Designing a minibinder against RNA polymerase sigma-24

How does a small protein hold on to a surface that is oily and charged at once? The chosen site on RNA polymerase subunit sigma-24 from Bacteroidia mixes leucines and tyrosines with acidic and basic side chains, spread over helices and a polar loop. A binder has to cover the nonpolar parts without leaving buried charges short of a partner.

The target sequence: MTQEEFKLLFDNHFDSIRNYIYYRSRDEELATDIAQDSFMKLWEKNLDFDEKPLRSLLYKIAGDLFISKYRREKVAQKYLVKLEPAVDNHTPEDQLAYKELKTKYETALEELSEKQRTVFLMSRMEGLKYQEIADRLELSVKAVEKRMSYALSYLRNALGR

The starting minibinder: SIFKRLKRYFKEFKEYQKEKIKKAREEYGDEELYNKKVKQLKAFKEDYKTHGKPILSILEDME

Computed backbone of the complex, before any changes:
């Protein structure tokens, strides 16, 4: 593909590829590094421009790079809950309740498998429909539905306590 | 319900922060205070995208 076609692919999809690795690793710096490396590997392949197949290939390259080159530690990147910005006239009790929900949510995300966490976050953070997730990850819609069903059930139980 | 309270919390907080930024600009051109309020609004929006919105979605299904 041309440099202009590659730039278009990068501008449209870099954030999605970075997010995908972030959902798996919970490591922002690693996600950026792997996304950059994935696009460099794609450029070196010198393929014809075809956006949807190349997008799916980028997810595969990124996933393979994450497994083979980078450590997959479940270091709880403790999401530091920075609550100072949320101050208002009814806030002290509501802020505390929300902080508790965030803690339960983050703990439950960590307890989900990478597969379940990833499809859940692709759906909720990026608004992707199940078919779109299936296309990008080369899964059946049934596989996406199964992962989502488990993740939603688990999260509901965790937040309902 | 916790869902309704949290939904109201995010709606009212967004409106409240816009009013505070407007007052900071009108009161005096204190660029430092204005910039601080803008940073707070950006941090709140990011927190909503990463936590508030998905949490609300889950809680809505439990209603």
């Amino acid at each position: 593909m041309t440099q202009e076609e590659f730039k278009l692919l990068f501008d449209n999809h870099f954030d999605s590829i970075r997010n995908y690795i972030y959902y798996r690793s919970r490591d922002e710096e690693l996600a950026t590094d792997i996304a950059q490396d994935s696009f460099m590997k794609l450029w070196e392949k010198n393929l014809d421009f075809d956006e949807k197949p190349l997008r799916s290939l980028l997810y595969k390259i990124a996933g393979d790079l994450f497994i083979s080159k980078y450590r997959r530690e479940k270091v709880a990147q403790k999401y530091l809950v920075k609550l100072e910005p949320a101050v208002d006239n009814h806030t002290p009790e509501d802020q505390l309740a929300y902080k508790e929900l965030k803690t339960k949510y983050e703990t439950a995300l960590e307890e989900l498998s990478e597969k379940q966490r990833t499809v859940f976050l692709m759906s909720r953070m990026e608004g992707l429909k199940y078919q779109e997730i299936a296309d990008r990850l080369e899964l059946s819609v049934k596989a996406v539905e199964k992962r989502m069903s488990y993740a939603l059930s688990y999260l509901r139980n965790a937040l309902g306590r | 319900s916790i869902f309704k309270r949290l939904k109201r919390y995010f709606k009212e907080f967004k409106e409240y922060q816009k009013e505070k930024i407007k007052k900071a600009r009108e009161e005096y051109g204190d660029e430092e205070l204005y910039n601080k309020k803008v940073k707070q609004l950006k941090a709140f929006k990011e927190d909503y995208k990463t936590h508030g919105k998905p949490i609300l979605s889950i809680l809505e299904d439990m209603e």

All structures and binding changes here reflect a prediction model's assessment of each variant, and none is measured.

The binder has 63 residues, so every higher residue number below belongs to the target. At the start, binder helix 1 lies against target D88, D94, Q95, Y98 and L101, while helix 2 runs from Y98 and Y105 across to R124 and R156. At each step, a script mutates the parent sequence, meaning the best design so far.

Step 1. R5Y and K49R make a poorer predicted binder. On helix 1, R5 only grazes target D94, whereas tyrosine rests against D94 and hydrogen bonds to H90. Position 49, on helix 2, brushes target M125 either way. Binder I2 picks up A97, but Y9 loses D94 and Q95, and H51 loses Y79, so the new ring may gain its contacts at Y9's expense. The parent sequence stays.

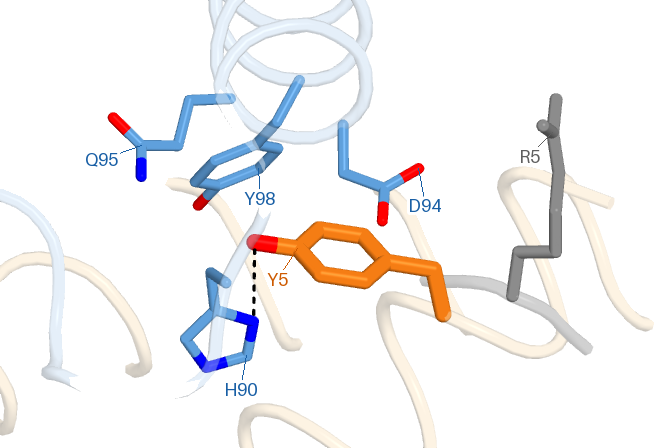
R5Y near target H90, D94, Q95 and Y98, with the old side chain gray, the new one orange and target residues blue. In every panel, a dashed line is a polar contact in that particular model; a bond that most other predictions lack is treated as absent in the text.

Step 2. With Q17N, S57G and I58T, predicted affinity falls sharply, and the model cannot place the binder reliably. In the parent sequence, Q17 barely reaches target V87, S57 hydrogen bonds to R124, and I58 sits among Y105, F120, L155, R156 and L159. A smaller, polar threonine plausibly suits that largely hydrophobic patch badly, though glycine could also loosen helix 2. All three are discarded.

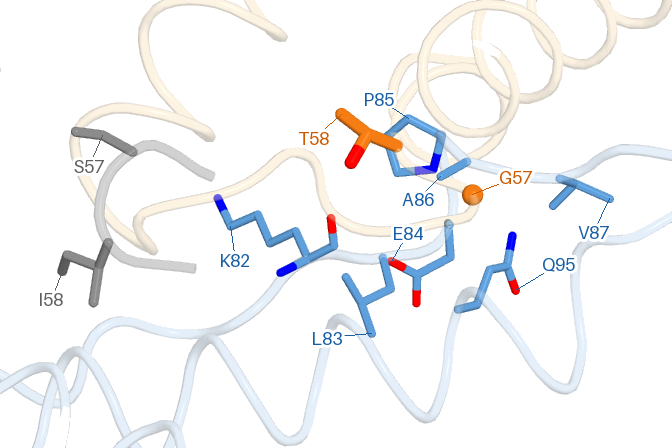
I58T and S57G, with the variant laid onto the earlier pose beside target residues K82 through V87 and Q95.

Step 3. F3Y and I21V are expected to enhance affinity. Both lie on helix 1, and neither position keeps steady contact with the target before or after. One adds a hydroxyl and the other trims a methylene, which might alter the binder's own packing, but the contacts do not explain the gain. This variant becomes the parent sequence.

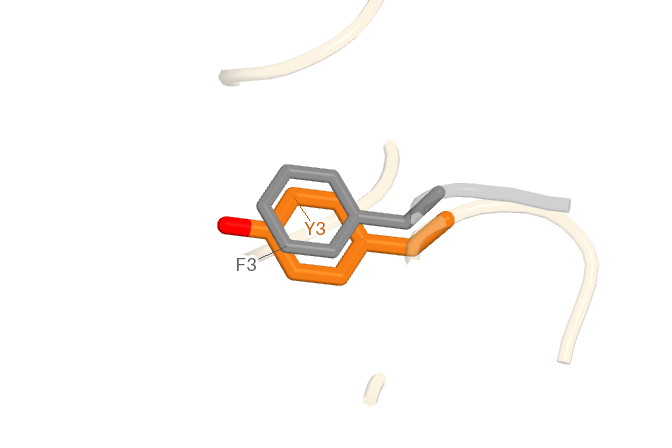
F3Y, with no target residue close enough to be drawn.

Step 4. Predicted affinity falls with R8M and H51Y. Helix 1 gives up the faint contact between R8 and target D94, while Y9 gains T91. On helix 2, tyrosine keeps histidine's contacts with target K102 and Y105 and its hydrogen bond to E106, and also reaches Y98. Little is visibly lost, so the cause is unclear, and the parent sequence is retained.

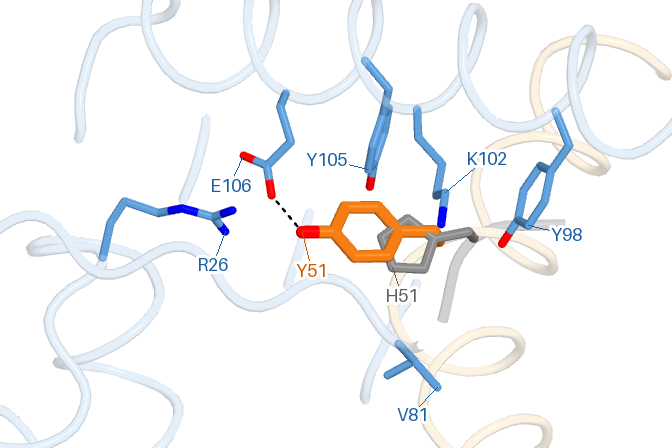
H51Y with target Y98, K102, Y105 and E106, along with R26 and V81.

Step 5. I2Q, F13E and S57E produce a better predicted binder. Where F13 merely skims target A86 and D88, glutamate lies against N89 and hydrogen bonds to the H90 backbone. On helix 2, E57 turns serine's hydrogen bond with target R124 into a salt bridge. Q2 has only a light touch on L101, which I2 covered. Binder Y16 gains N89, and P54 replaces T50 against M125. Better polar pairing is a likely reason, although no mutation is isolated. All three enter the parent sequence.

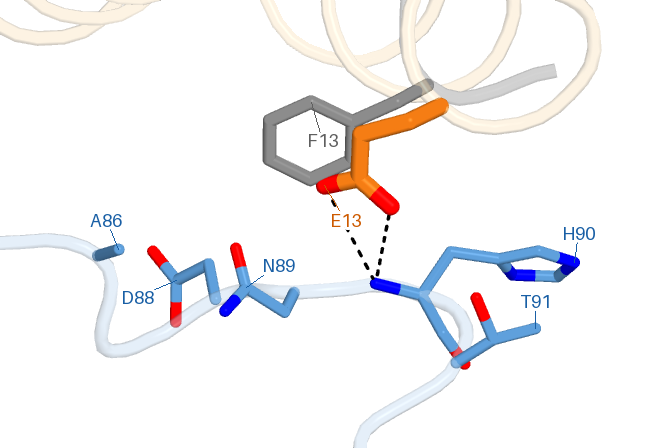
F13E beside target A86, D88, N89, H90 and T91.

Step 6. K37Y and Q40N leave predicted affinity about the same. These helix 2 positions lose their glancing contacts with the target loop, K37 with D88 and Q40 with P85 and D88, while binder T50 returns to M125. Such fringe contacts appear to matter little. Neither mutation is kept.

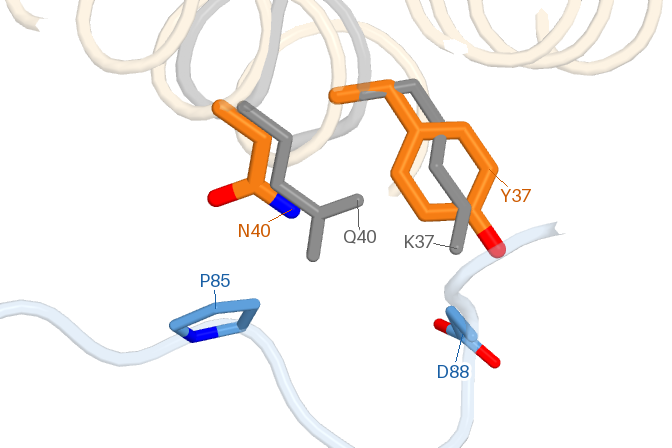
Q40N and K37Y near target P85 and D88.

Step 7. The variant carrying E13Y and T50V is a much poorer predicted binder, with no dependable docking arrangement. Tyrosine replaces the glutamate that meets target N89 and the H90 backbone, and valine removes a hydroxyl at the edge of Y105 and M125. A bulky ring may fit the loop badly, but the starting design docks with phenylalanine there, so T50V could share the blame. Both are dropped.

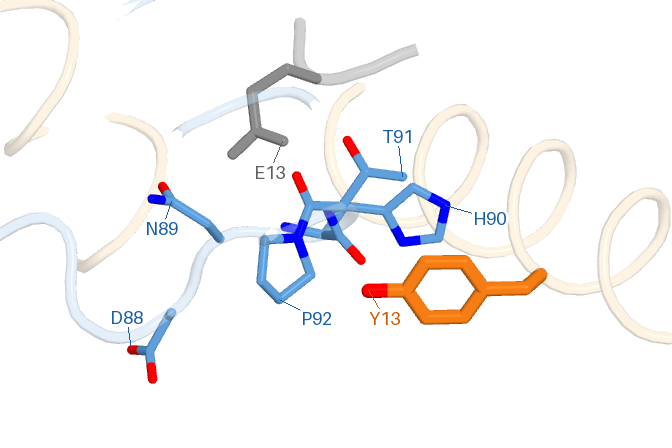
E13Y, with the variant laid onto the earlier pose next to target D88, N89, H90, T91 and P92.

Step 8. K37E, Q40R and K49A, all on helix 2, make no real difference to predicted affinity. E37 has no steady partner, R40 skims target V87 and D88, and A49 brushes M125 just as lysine does. Binder T50 takes over M125 from P54. Even a charge reversal seems tolerable on this rim, and the parent sequence stands.

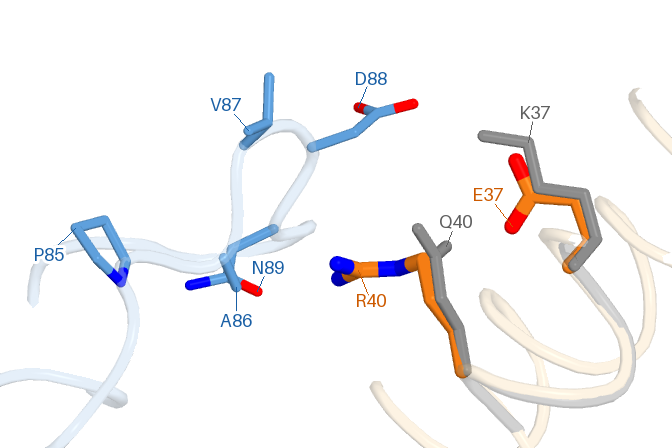
Q40R and K37E alongside the target loop from P85 to N89.

Step 9. Predicted affinity holds steady with K20L and D61S. On helix 1, leucine still rests on target D88 but cannot form lysine's salt bridge. On helix 2, serine trades the salt bridge with R156 for a hydrogen bond, and T50 again meets M125. Neither ion pair looks essential, perhaps because water competes for these charges. The mutations are not carried forward.

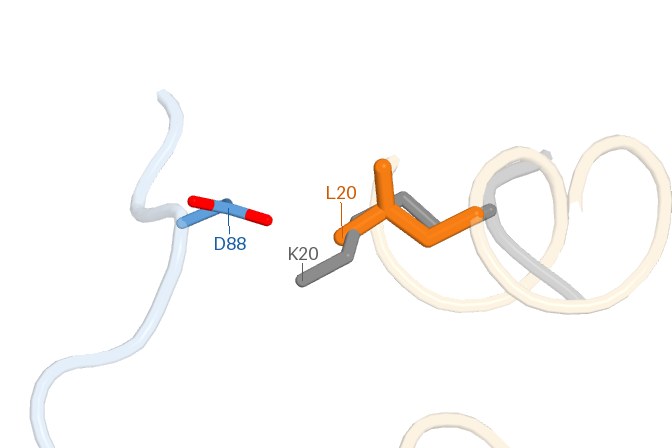
K20L next to target D88.

Step 10. Together, R5M, F10A and D61E are expected to reduce affinity. In the current parent sequence, R5 forms a salt bridge with target D94. Methionine only leans on D94 and A97, and binder R8 takes up the bridge. E61 pairs with both R124 and R156, extending aspartate's reach. Alanine, however, loses F10's contact with target Y98. With the charge pairing largely made good, the missing ring is a plausible cost. The variant is set aside.

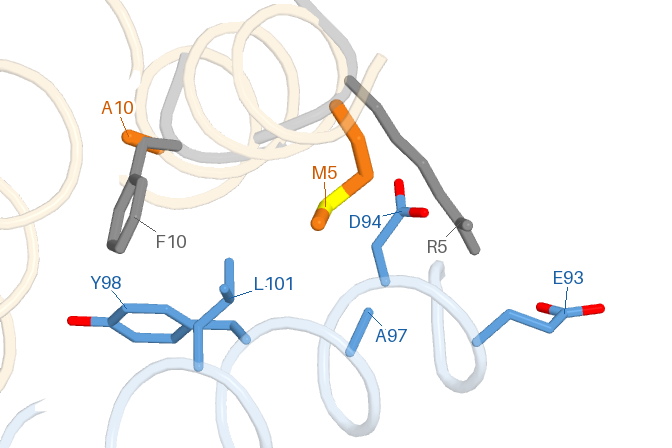
R5M and F10A with target E93, D94, A97, Y98 and L101.

Step 11. Y9T and Y16L give a poorer predicted binder. Y9 spans target D94, Q95 and Y98, whereas threonine touches V87 and H90. Y16 covers D88, N89 and H90 and hydrogen bonds to the D88 backbone, but leucine keeps only N89. Binder F10, E12 and E13 find new loop contacts, while E13 loses its bond to H90 and P54 leaves M125. Helix 1 seems to settle differently without the broad rings, and both tyrosines stay.

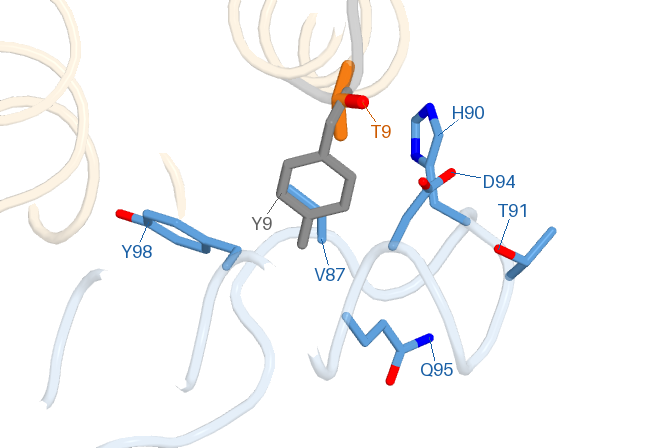
Y9T among target V87, H90, T91, D94, Q95 and Y98.

Step 12. R5P, E13I and I55L bring a steep fall in predicted affinity. On helix 1, the salt bridge to target D94 and the contacts with N89 and H90 disappear, and proline may also distort the helix. On helix 2, leucine keeps L101 and Y105 but exchanges K102 for Y98 and L159, while P54 loses M125. The lost polar pairing could account for the fall, so leucine cannot be judged alone. None is adopted.

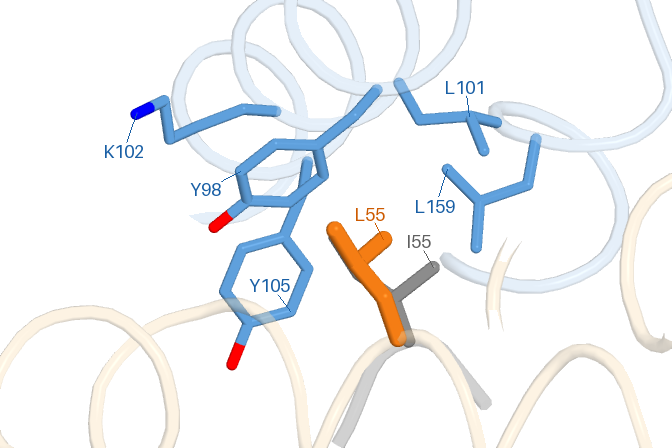
I55L with target Y98, L101, K102, Y105 and L159.

Step 13. Predicted affinity also falls with K49F and I55T. Phenylalanine makes fuller contact with target M125 than lysine does. Threonine, though, only grazes L101, Y105 and L159, where I55 fits against L101, K102 and Y105. A small polar side chain probably leaves this nonpolar surface poorly covered, and the parent sequence is unchanged.

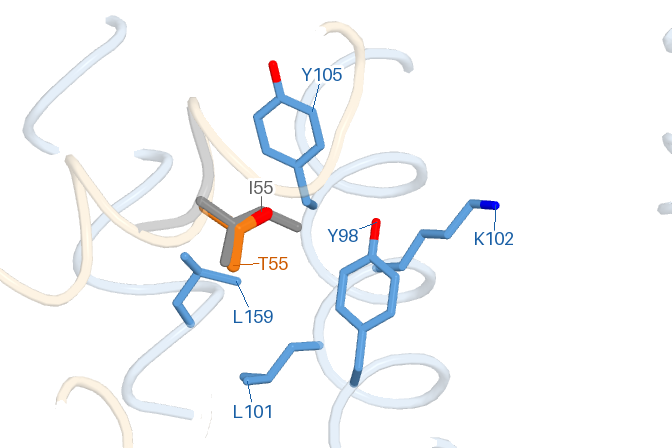
I55T facing target Y98, L101, K102, Y105 and L159.

Step 14. Q2L, E13Q and E57D yield a comparable predicted binder. Leucine restores close contact with target L101, and aspartate keeps the salt bridge to R124. Q13 stays against N89 and hydrogen bonds to the backbones of D88 and H90. This suggests that hydrogen bonding matters more than charge at position 13. With no gain, the parent sequence remains.

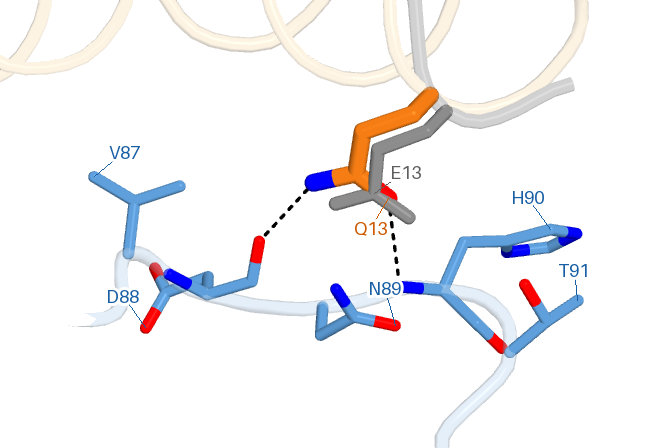
E13Q beside the target loop from V87 to T91.

Step 15. D47L, I58W and D61Y are expected to reduce affinity greatly, and no credible bound structure emerges. All three are on helix 2. Leucine cannot reproduce D47's hydrogen bond to target Y98 or its salt bridge with K102. Tryptophan may be too large for I58's place among Y105, L155, R156 and L159, and tyrosine removes the charge paired with R156. Any of these could contribute, and all are rejected.

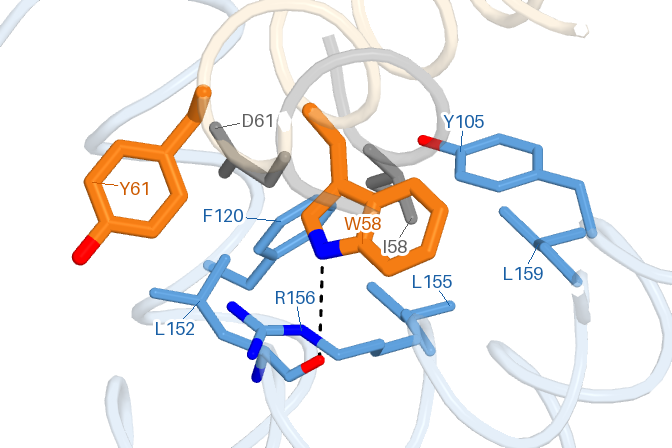
I58W and D61Y, with the variant laid onto the earlier pose near target Y105, F120, L152, L155, R156 and L159.

Step 16. L6K and H51I make a far poorer predicted binder. Lysine leaves L6's position against target Y98 and brings a charge to the nonpolar A97 and L101. Isoleucine keeps H51's neighbors but cannot hydrogen bond to E106. Binder I55 also loses K102, and L59 loses L159. Each helix appears to acquire a chemical mismatch, and neither mutation is retained.

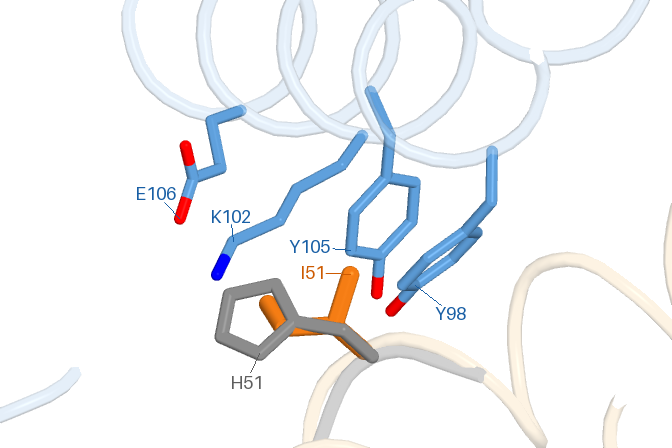
H51I with target Y98, K102, Y105 and E106.

Step 17. Predicted affinity is essentially unchanged by K49H, E57D and D61E. H49 just brushes target M125, as lysine does. The shorter D57 now barely reaches R124, but the longer E61 forms salt bridges with both R124 and R156. The helix 2 acids seem able to cover for each other. The parent sequence stays in place.

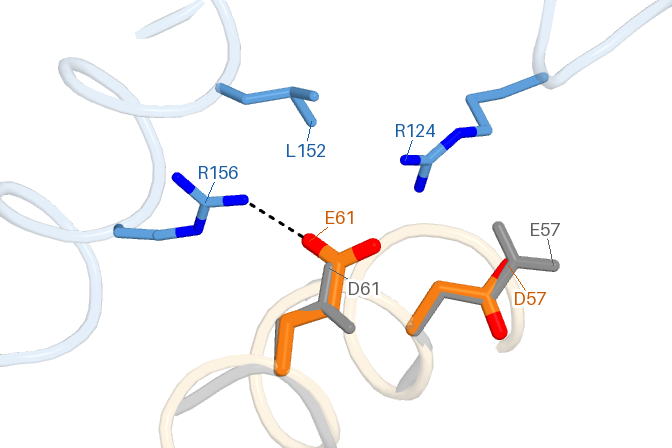
D61E and E57D near target R124, L152 and R156.

Step 18. K22R, Q40N and K49E result in a similar predicted binder. Position 22, on helix 1, has no lasting target contact in either form. N40 gives up light contacts with target P85 and D88, and E49 still skims M125. These positions appear peripheral, and the mutations are left out.

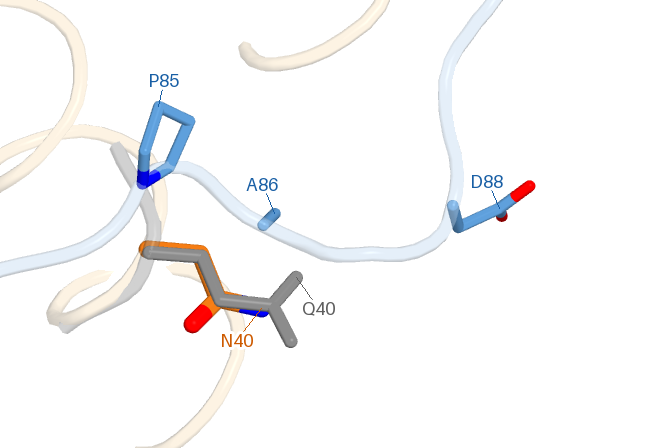
Q40N near target P85, A86 and D88.

The best design is the one from step 5, which carries I2Q, F3Y, F13E, I21V and S57E. It is a far better predicted binder than the starting design, and the model is confident about its interface.

The final sequence: SQYKRLKRYFKEEKEYQKEKVKKAREEYGDEELYNKKVKQLKAFKEDYKTHGKPILEILEDME

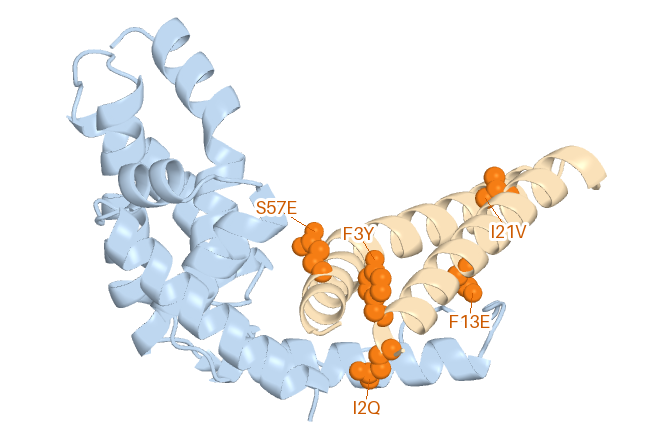
The whole final complex, with the target pale blue, the binder pale orange and side chains that differ from the start shown as orange spheres.

So what does this target want? Because the mutations come in groups, the lessons for individual positions are inferences. The predictions favor a well-fitted hydrophobic center: binder L6, Y9 and F10 around target Y98, I55 against L101 and Y105, and I58 among Y105, L155 and L159.

Around that center, they favor specific polar partners. Binder D47 meets target Y98 and K102, H51 bonds to E106, and R5 pairs with D94. The target loop suits tyrosine at binder position 16 and glutamate or glutamine at 13, each able to bond to its backbone. An acid at 57 or 61 can serve R124, while R156 accepts an acid or serine at 61. Positions 2, 20, 22, 37, 40 and 49 allow more freedom.

The predictions argue against shrinking the helix 1 aromatics at 9, 10 and 16, putting a charge at 6 or a proline at 5, and placing threonine at 55 or 58. They also disfavor variants that put a very bulky ring at 58 or replace the hydrogen bonding side chains at 13, 47 and 51 with aliphatic ones.